The target was the Transcription regulator PadR N-terminal domain-containing protein.

Target sequence: MIPLARLTPATVDVLRVLLDDGASVWGMLVIKRTGRPAGSVYPILERLEGAGWVASSWEPDTDRSGPRRRLYELTGDGAQAARSAVERFDAAALAKAPKTAKRPTAAAVRLSGAEARA

Starting nanobody, numbered sequentially along the chain: QVQLVESGGGVVQPGRSLRLSCAASGFTSRFSITGWYRQAPGKQRELVASIFDSSGNTNYADSVKGRFTISRDNSKNTMYLQMNSLKPEDTAVYYCAKRVVIRPGLGELYWGQGTQVTVSS

The predicted pose of the binder on its target:
Amino acid sequence: MIPLARLTPATVDVLRVLLDDGASVWGMLVIKRTGRPAGSVYPILERLEGAGWVASSWEPDTDRSGPRRRLYELTGDGAQAARSAVERFDAAALAKAPKTAKRPTAAAVRLSGAEARA
Amino acid sequence: QVQLVESGGGVVQPGRSLRLSCAASGFTSRFSITGWYRQAPGKQRELVASIFDSSGNTNYADSVKGRFTISRDNSKNTMYLQMNSLKPEDTAVYYCAKRVVIRPGLGELYWGQGTQVTVSS
Repeated sequence: MIPLARLTPATVDVLRVLLDDGASVWGMLVIKRTGRPAGSVYPILERLEGAGWVASSWEPDTDRSGPRRRLYELTGDGAQAARSAVERFDAAALAKAPKTAKRPTAAAVRLSGAEARA
Repeated sequence: QVQLVESGGGVVQPGRSLRLSCAASGFTSRFSITGWYRQAPGKQRELVASIFDSSGNTNYADSVKGRFTISRDNSKNTMYLQMNSLKPEDTAVYYCAKRVVIRPGLGELYWGQGTQVTVSS
């Protein structure tokens, strides 16, 4: 398995979808969940597959009309590498001064307490 | 919504220890990271220590390595910062912070109110 030379935000977004689902996913679902265009997502999936992070296969049975779907999943080594890569990306993002910081609000305090309901 | 409440700050002599606590409530995600920042007077806020909610992997600023330890309890609702061998330069307001990934490409960073740590004789 080959390490990626650079980890872009788009690549991290794709990796999160693959890590979250745990199973094989259709490329259109990755597009939908990342909100990134197909022209970005499919080259990322192809690079991940070429590096051994991802494997793809064709949908085995189709009761649906239309062509078979191409499914993607992390390899065993790829899942470990993806978790590590996403964690490094998130640690670096946390270390920077945040562009926007939210503080807990009074509404959040009310939701953690049950006084209004009791 | 994420709520963070810090406690454990105070005034201590150099060489002593303090333990900060951060109680968190609200949702979390697979990619959540919780950390402590500090801000000394006239300085920018800096990340001191962090811990991943899922893996438990930790990170430390060089200035505190070997002296500070971040941990979570078994319930994962409370995070701690054990601060040993405190120095006057550790004097700051300490903020608990949690970054939650809402969805791919969208993360939010939440802060507590802060707790003062003063190291002086």

All structures and binding effects described here were computed, not measured.

The first step was E108I in the nanobody's CDR3, where the glutamate had no lasting contact with the target. The predicted effect was positive, and the mutant became the working design. The isoleucine only grazed target A107 and V109, so the gain may have come as much from removing a charge near these nonpolar residues as from packing.

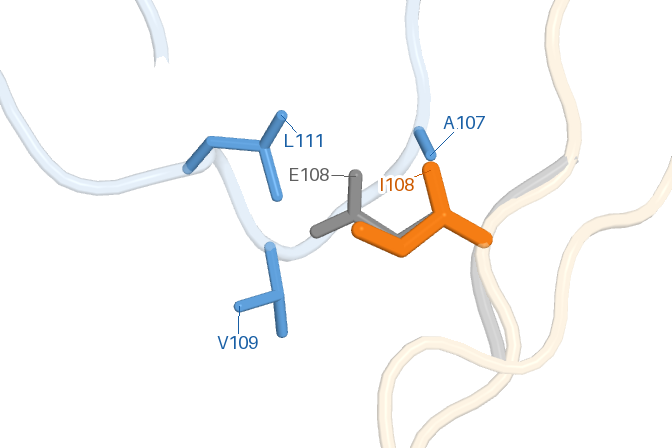
E108I near target A107, V109 and L111, with the old binder laid onto the new pose (old side chain gray, new one orange, target residues blue). These views use one predicted model apiece and draw its polar contacts as dashes; the text follows the consensus of the predictions, so the two can differ.

Next came F31W in CDR1, where the phenylalanine rested against target R16, L19 and V86. This was predicted to be neutral, and F31 stayed. Tryptophan kept those contacts in a shifted pose and added packing and a hydrogen bond with target D20. Apparently either aromatic ring could cover this helical patch.

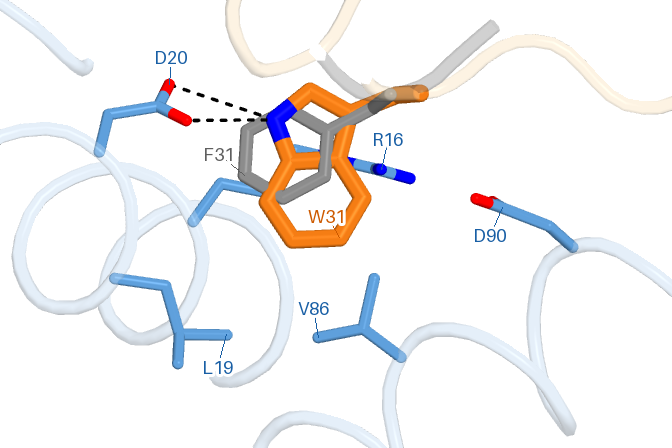
F31W with target R16, L19, D20, V86 and D90.

I108L replaced the CDR3 isoleucine that brushed target A107 and V109. The computed effect was negligible, so isoleucine was retained. Leucine lightly touched target L111 instead, and binder R30 lost its hydrogen bond to the backbone of target L19. The exact shape of the hydrophobic side chain seemed to matter little.

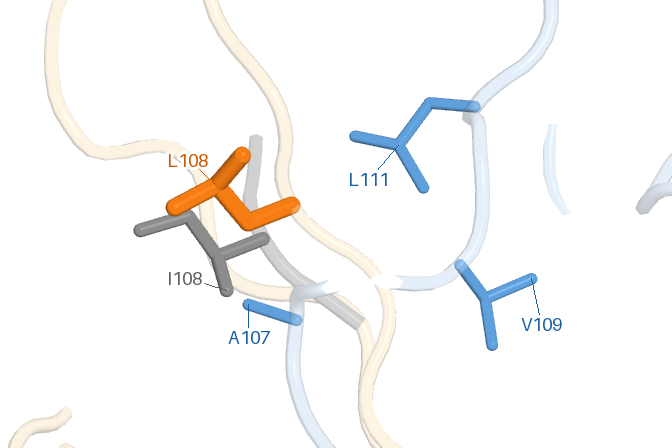
I108L beside target A107, V109 and L111.

F31S removed the CDR1 ring that lay against target R16, L19 and V86. The mutation was predicted to be strongly deleterious and was dropped. The nanobody could no longer be placed reliably on the target. Together with the tryptophan result, this suggested a need for a large nonpolar surface, which serine lacks.

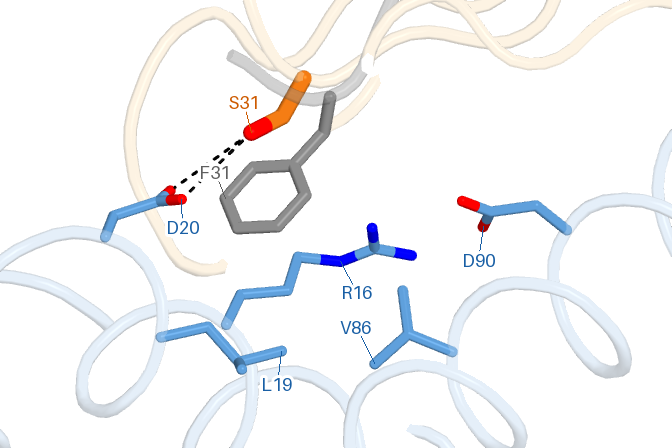
F31S with target R16, L19, D20, V86 and D90.

G107A added a methyl group to a CDR3 glycine that had no persistent target contact. It was computed to be favorable and joined the working design. The new alanine formed a backbone-to-backbone hydrogen bond with target V109. Glycine has the same backbone groups, so alanine probably helped by restricting the loop to shapes suited to that pairing.

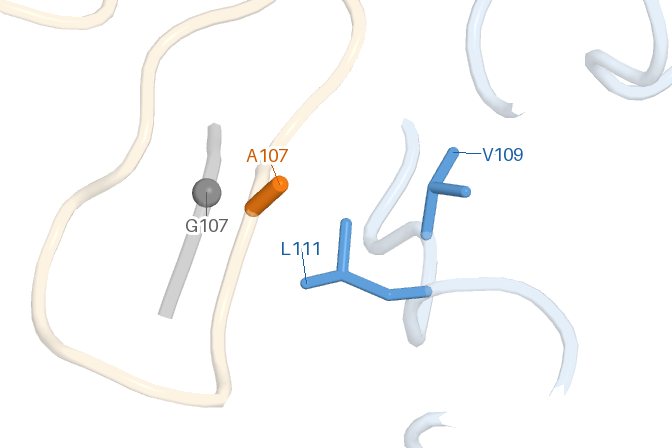
Binder G107A near target V109 and L111.

In the following step, L109G removed a CDR3 side chain that contacted target A97 and V109, from a residue whose backbone hydrogen-bonded to that of target A107. The predicted effect was strongly negative, and leucine stayed. No dependable binding pose emerged. Glycine likely both sacrificed the packing and loosened the backbone that paired with the target.

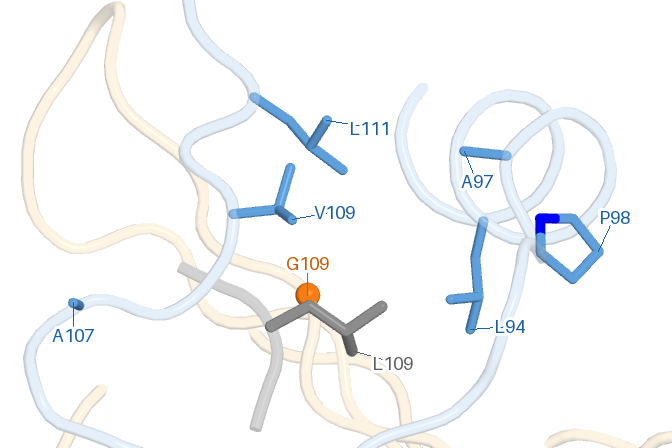
Binder L109G with target L94, A97, P98, A107, V109 and L111.

S55D changed the CDR2 serine that hydrogen-bonded to target E87. This was computed to be highly unfavorable and was discarded. The complex could not be modelled with confidence, but the chemistry offered a likely reason: a charged aspartate cannot donate that hydrogen bond and would repel the glutamate.

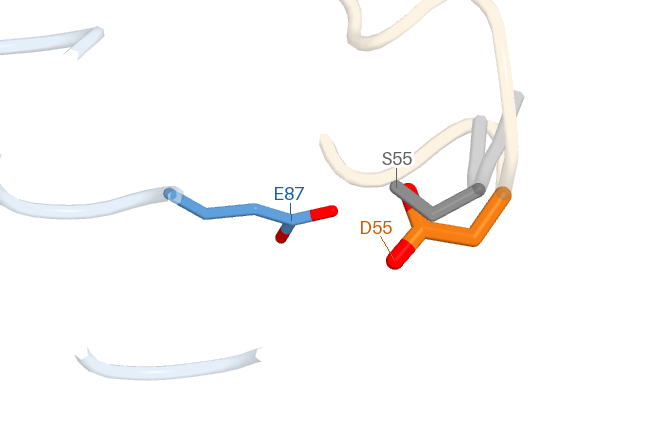
S55D beside target E87, with the variant laid onto the earlier design's pose.

P104K put lysine in place of the CDR3 proline nestled against target D13 and T34. A large negative effect was predicted, so proline was kept. Lysine only skimmed target R33. Binder R45 gained a hydrogen bond to the backbone of target K102, but binder R30 and F31 lost their packing against target D20, and the backbone of binder G105 lost its bond to target D13. Proline's rigid ring may have held the loop in a shape that supported those contacts.

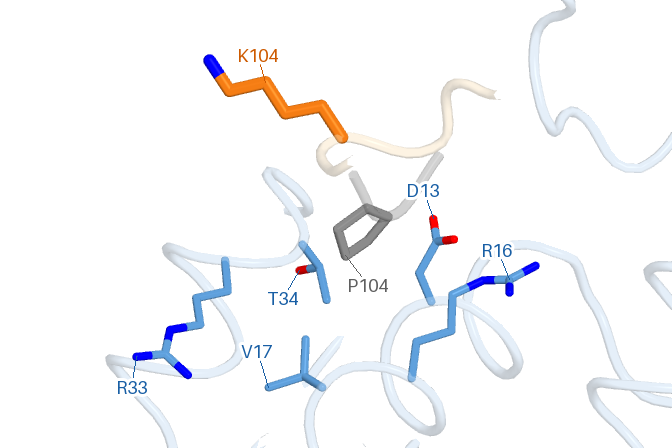
P104K with target D13, R16, V17, R33 and T34.

R99S shortened a CDR3 arginine with mixed surroundings: it formed a salt bridge with target D90 and leaned on target L94, but also sat near the like charge of target R16. The mutation was predicted to be severely deleterious and was not kept. No trustworthy pose remained, suggesting that the salt bridge and packing outweighed any repulsion.

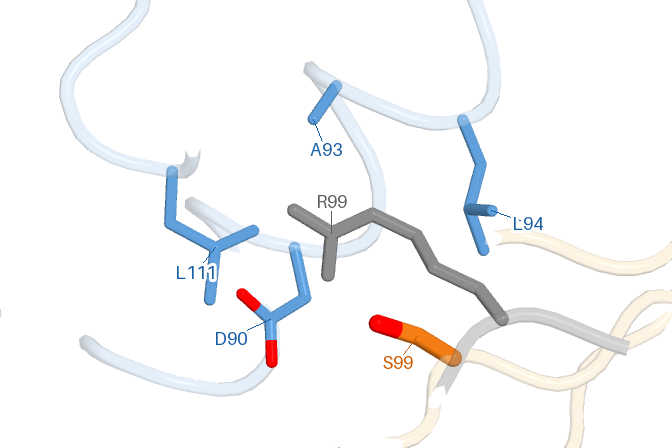
R99S with target D90, A93, L94 and L111.

R99H exchanged the same arginine, partner of target D90 and L94, for a ring. The computed effect was strongly unfavorable, and R99 remained. Again the pose was uncertain. Histidine is bulkier than serine but mostly uncharged and shorter than arginine, so both results pointed to a need for reach and positive charge.

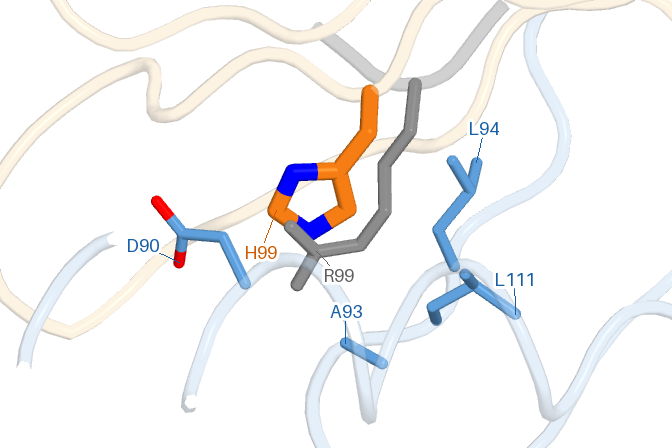
R99H with target D90, A93, L94 and L111.

F52Y added a hydroxyl to the CDR2 ring that sat against target E87, D90 and A91. Predicted to be beneficial, it was carried into the working design. Tyrosine still contacted target E87 and D90 and now hydrogen-bonded to D90. Binder N57 gained packing against target E87, while binder R99 traded its contact with target L94 for A93. The hydroxyl plausibly gave this acidic helix face a donor without giving up the ring.

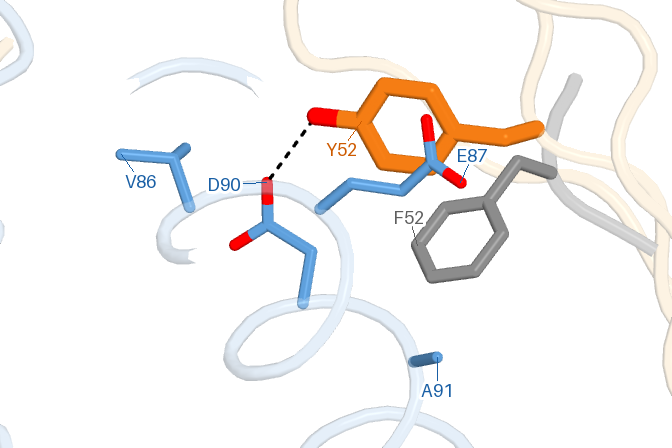
F52Y with target V86, E87, D90 and A91.

G35Q introduced a long polar side chain at a CDR1 glycine that made only glancing contact with target L94. Its predicted effect was sharply negative, and glycine stayed. With no reliable pose to inspect, one possible reason was that glutamine crowded the space where target L94 met the nanobody.

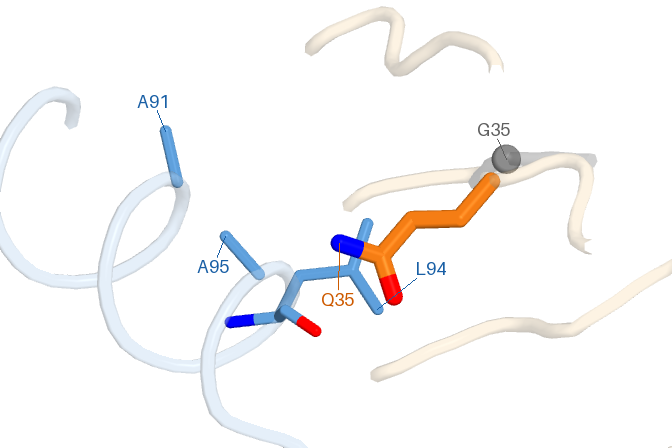
G35Q near target A91, L94 and A95, with the variant laid onto the earlier design's pose.

Y110T replaced a CDR3 tyrosine that had no consistent contact with the target. The step was computed to be neutral, leaving the working design unchanged. Threonine found no stable partner either, although the pose moved and binder N57 lost its packing against target E87. This ring appeared to contribute little.

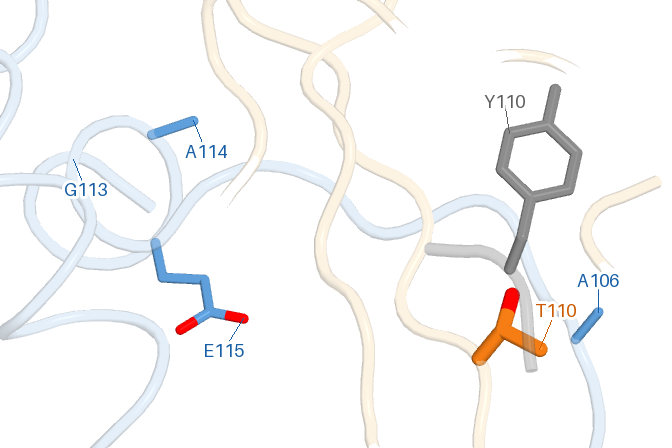
Y110T with target A106, G113, A114 and E115.

S55Y returned to the CDR2 serine and its hydrogen bond to target E87. The predicted effect was negative, though less so than for aspartate, and serine was retained. Tyrosine lay against target R83 and E87 but did not make the bond. The added packing apparently could not replace a small, well-placed donor.

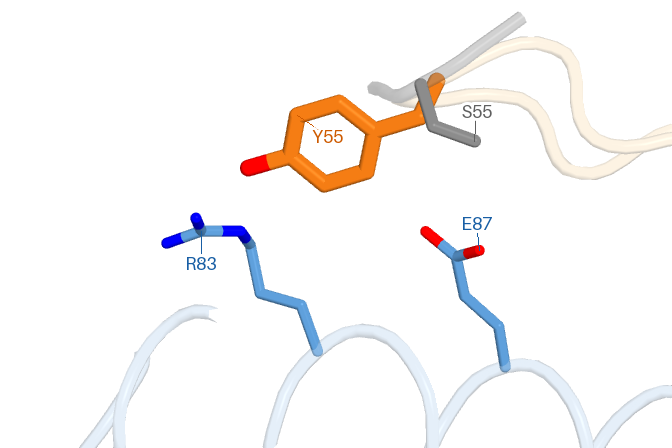
S55Y beside target R83 and E87.

G105L enlarged the CDR3 glycine whose backbone hydrogen-bonded to target D13. It was computed to be unfavorable and was set aside. Leucine contacted target R36 in an altered pose, the bond to D13 was gone, and binder N57 stopped packing against target E87. That backbone bond may have depended on glycine's small size or conformational freedom.

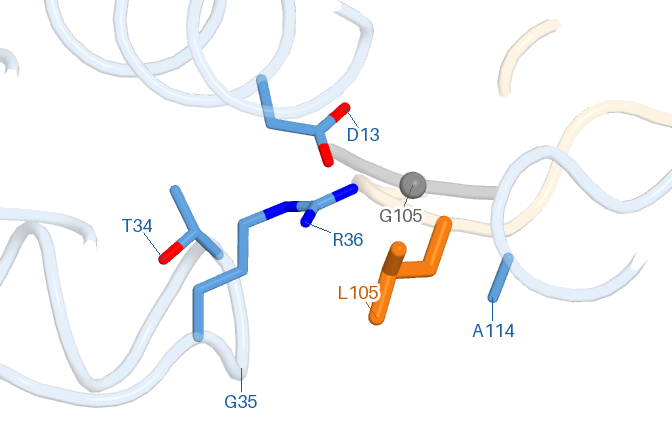
G105L with target D13, T34, G35, R36 and A114.

Y52S kept a hydroxyl but removed the ring of the CDR2 tyrosine, which rested on target E87 and D90 and hydrogen-bonded to the latter. This was predicted to be deleterious, so tyrosine stayed. Serine touched and hydrogen-bonded to target E87 but lost D90, while binder R99 and L109 gained contacts with target L94 and V109, respectively. Tyrosine's advantage therefore seemed to come from having both a ring and a hydroxyl that reached D90.

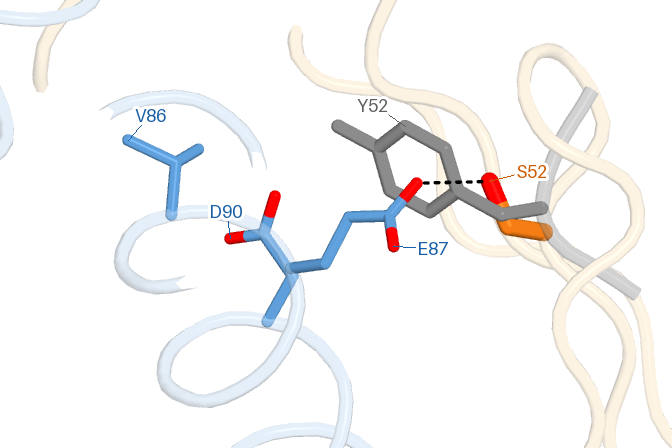
Y52S with target V86, E87 and D90.

The best design overall carried F52Y, G107A and E108I. Their combined effect was computed to be strongly favorable relative to the start, although the modelled interface was only moderately confident.

Final sequence: QVQLVESGGGVVQPGRSLRLSCAASGFTSRFSITGWYRQAPGKQRELVASIYDSSGNTNYADSVKGRFTISRDNSKNTMYLQMNSLKPEDTAVYYCAKRVVIRPGLAILYWGQGTQVTVSS

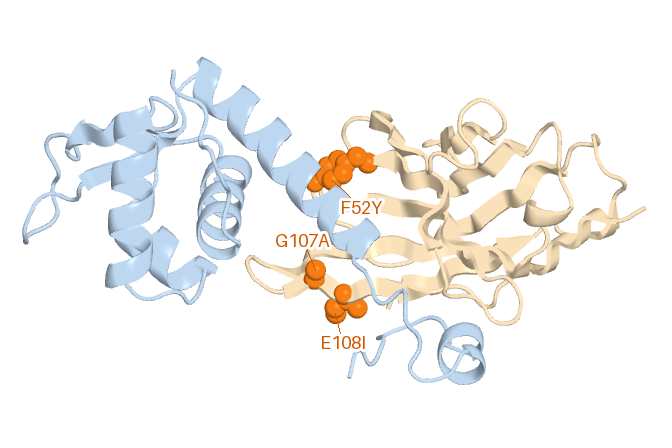
The whole final complex, with the target pale blue, the binder pale orange and the side chains changed by F52Y, G107A and E108I as orange spheres.

For this target, the predictions favored hydrogen-bond donors and positive charge facing the acidic helix that bears E87 and D90: tyrosine at binder position 52, serine at 55 and arginine at 99. They also favored an aromatic ring at binder 31 against target R16, L19 and V86, with proline at binder 104 and glycine at 105 beside target D13. Binder I33, Y37 and L47 surrounded target L94 in the model, though they were never mutated, and glycine was preferred to glutamine at nearby binder 35.

Further along CDR3, the predictions favored alanine at 107, isoleucine or leucine at 108 and leucine at 109. The structural reasons were less certain there, since those residues were not among the final model's contacts. Position 110 tolerated threonine. The changes to avoid, as computed, were an acid or a bulky ring at 55, loss of the ring at 31 or 52, a shorter uncharged residue at 99, lysine at 104, added bulk at 35 or 105, and glycine at 109.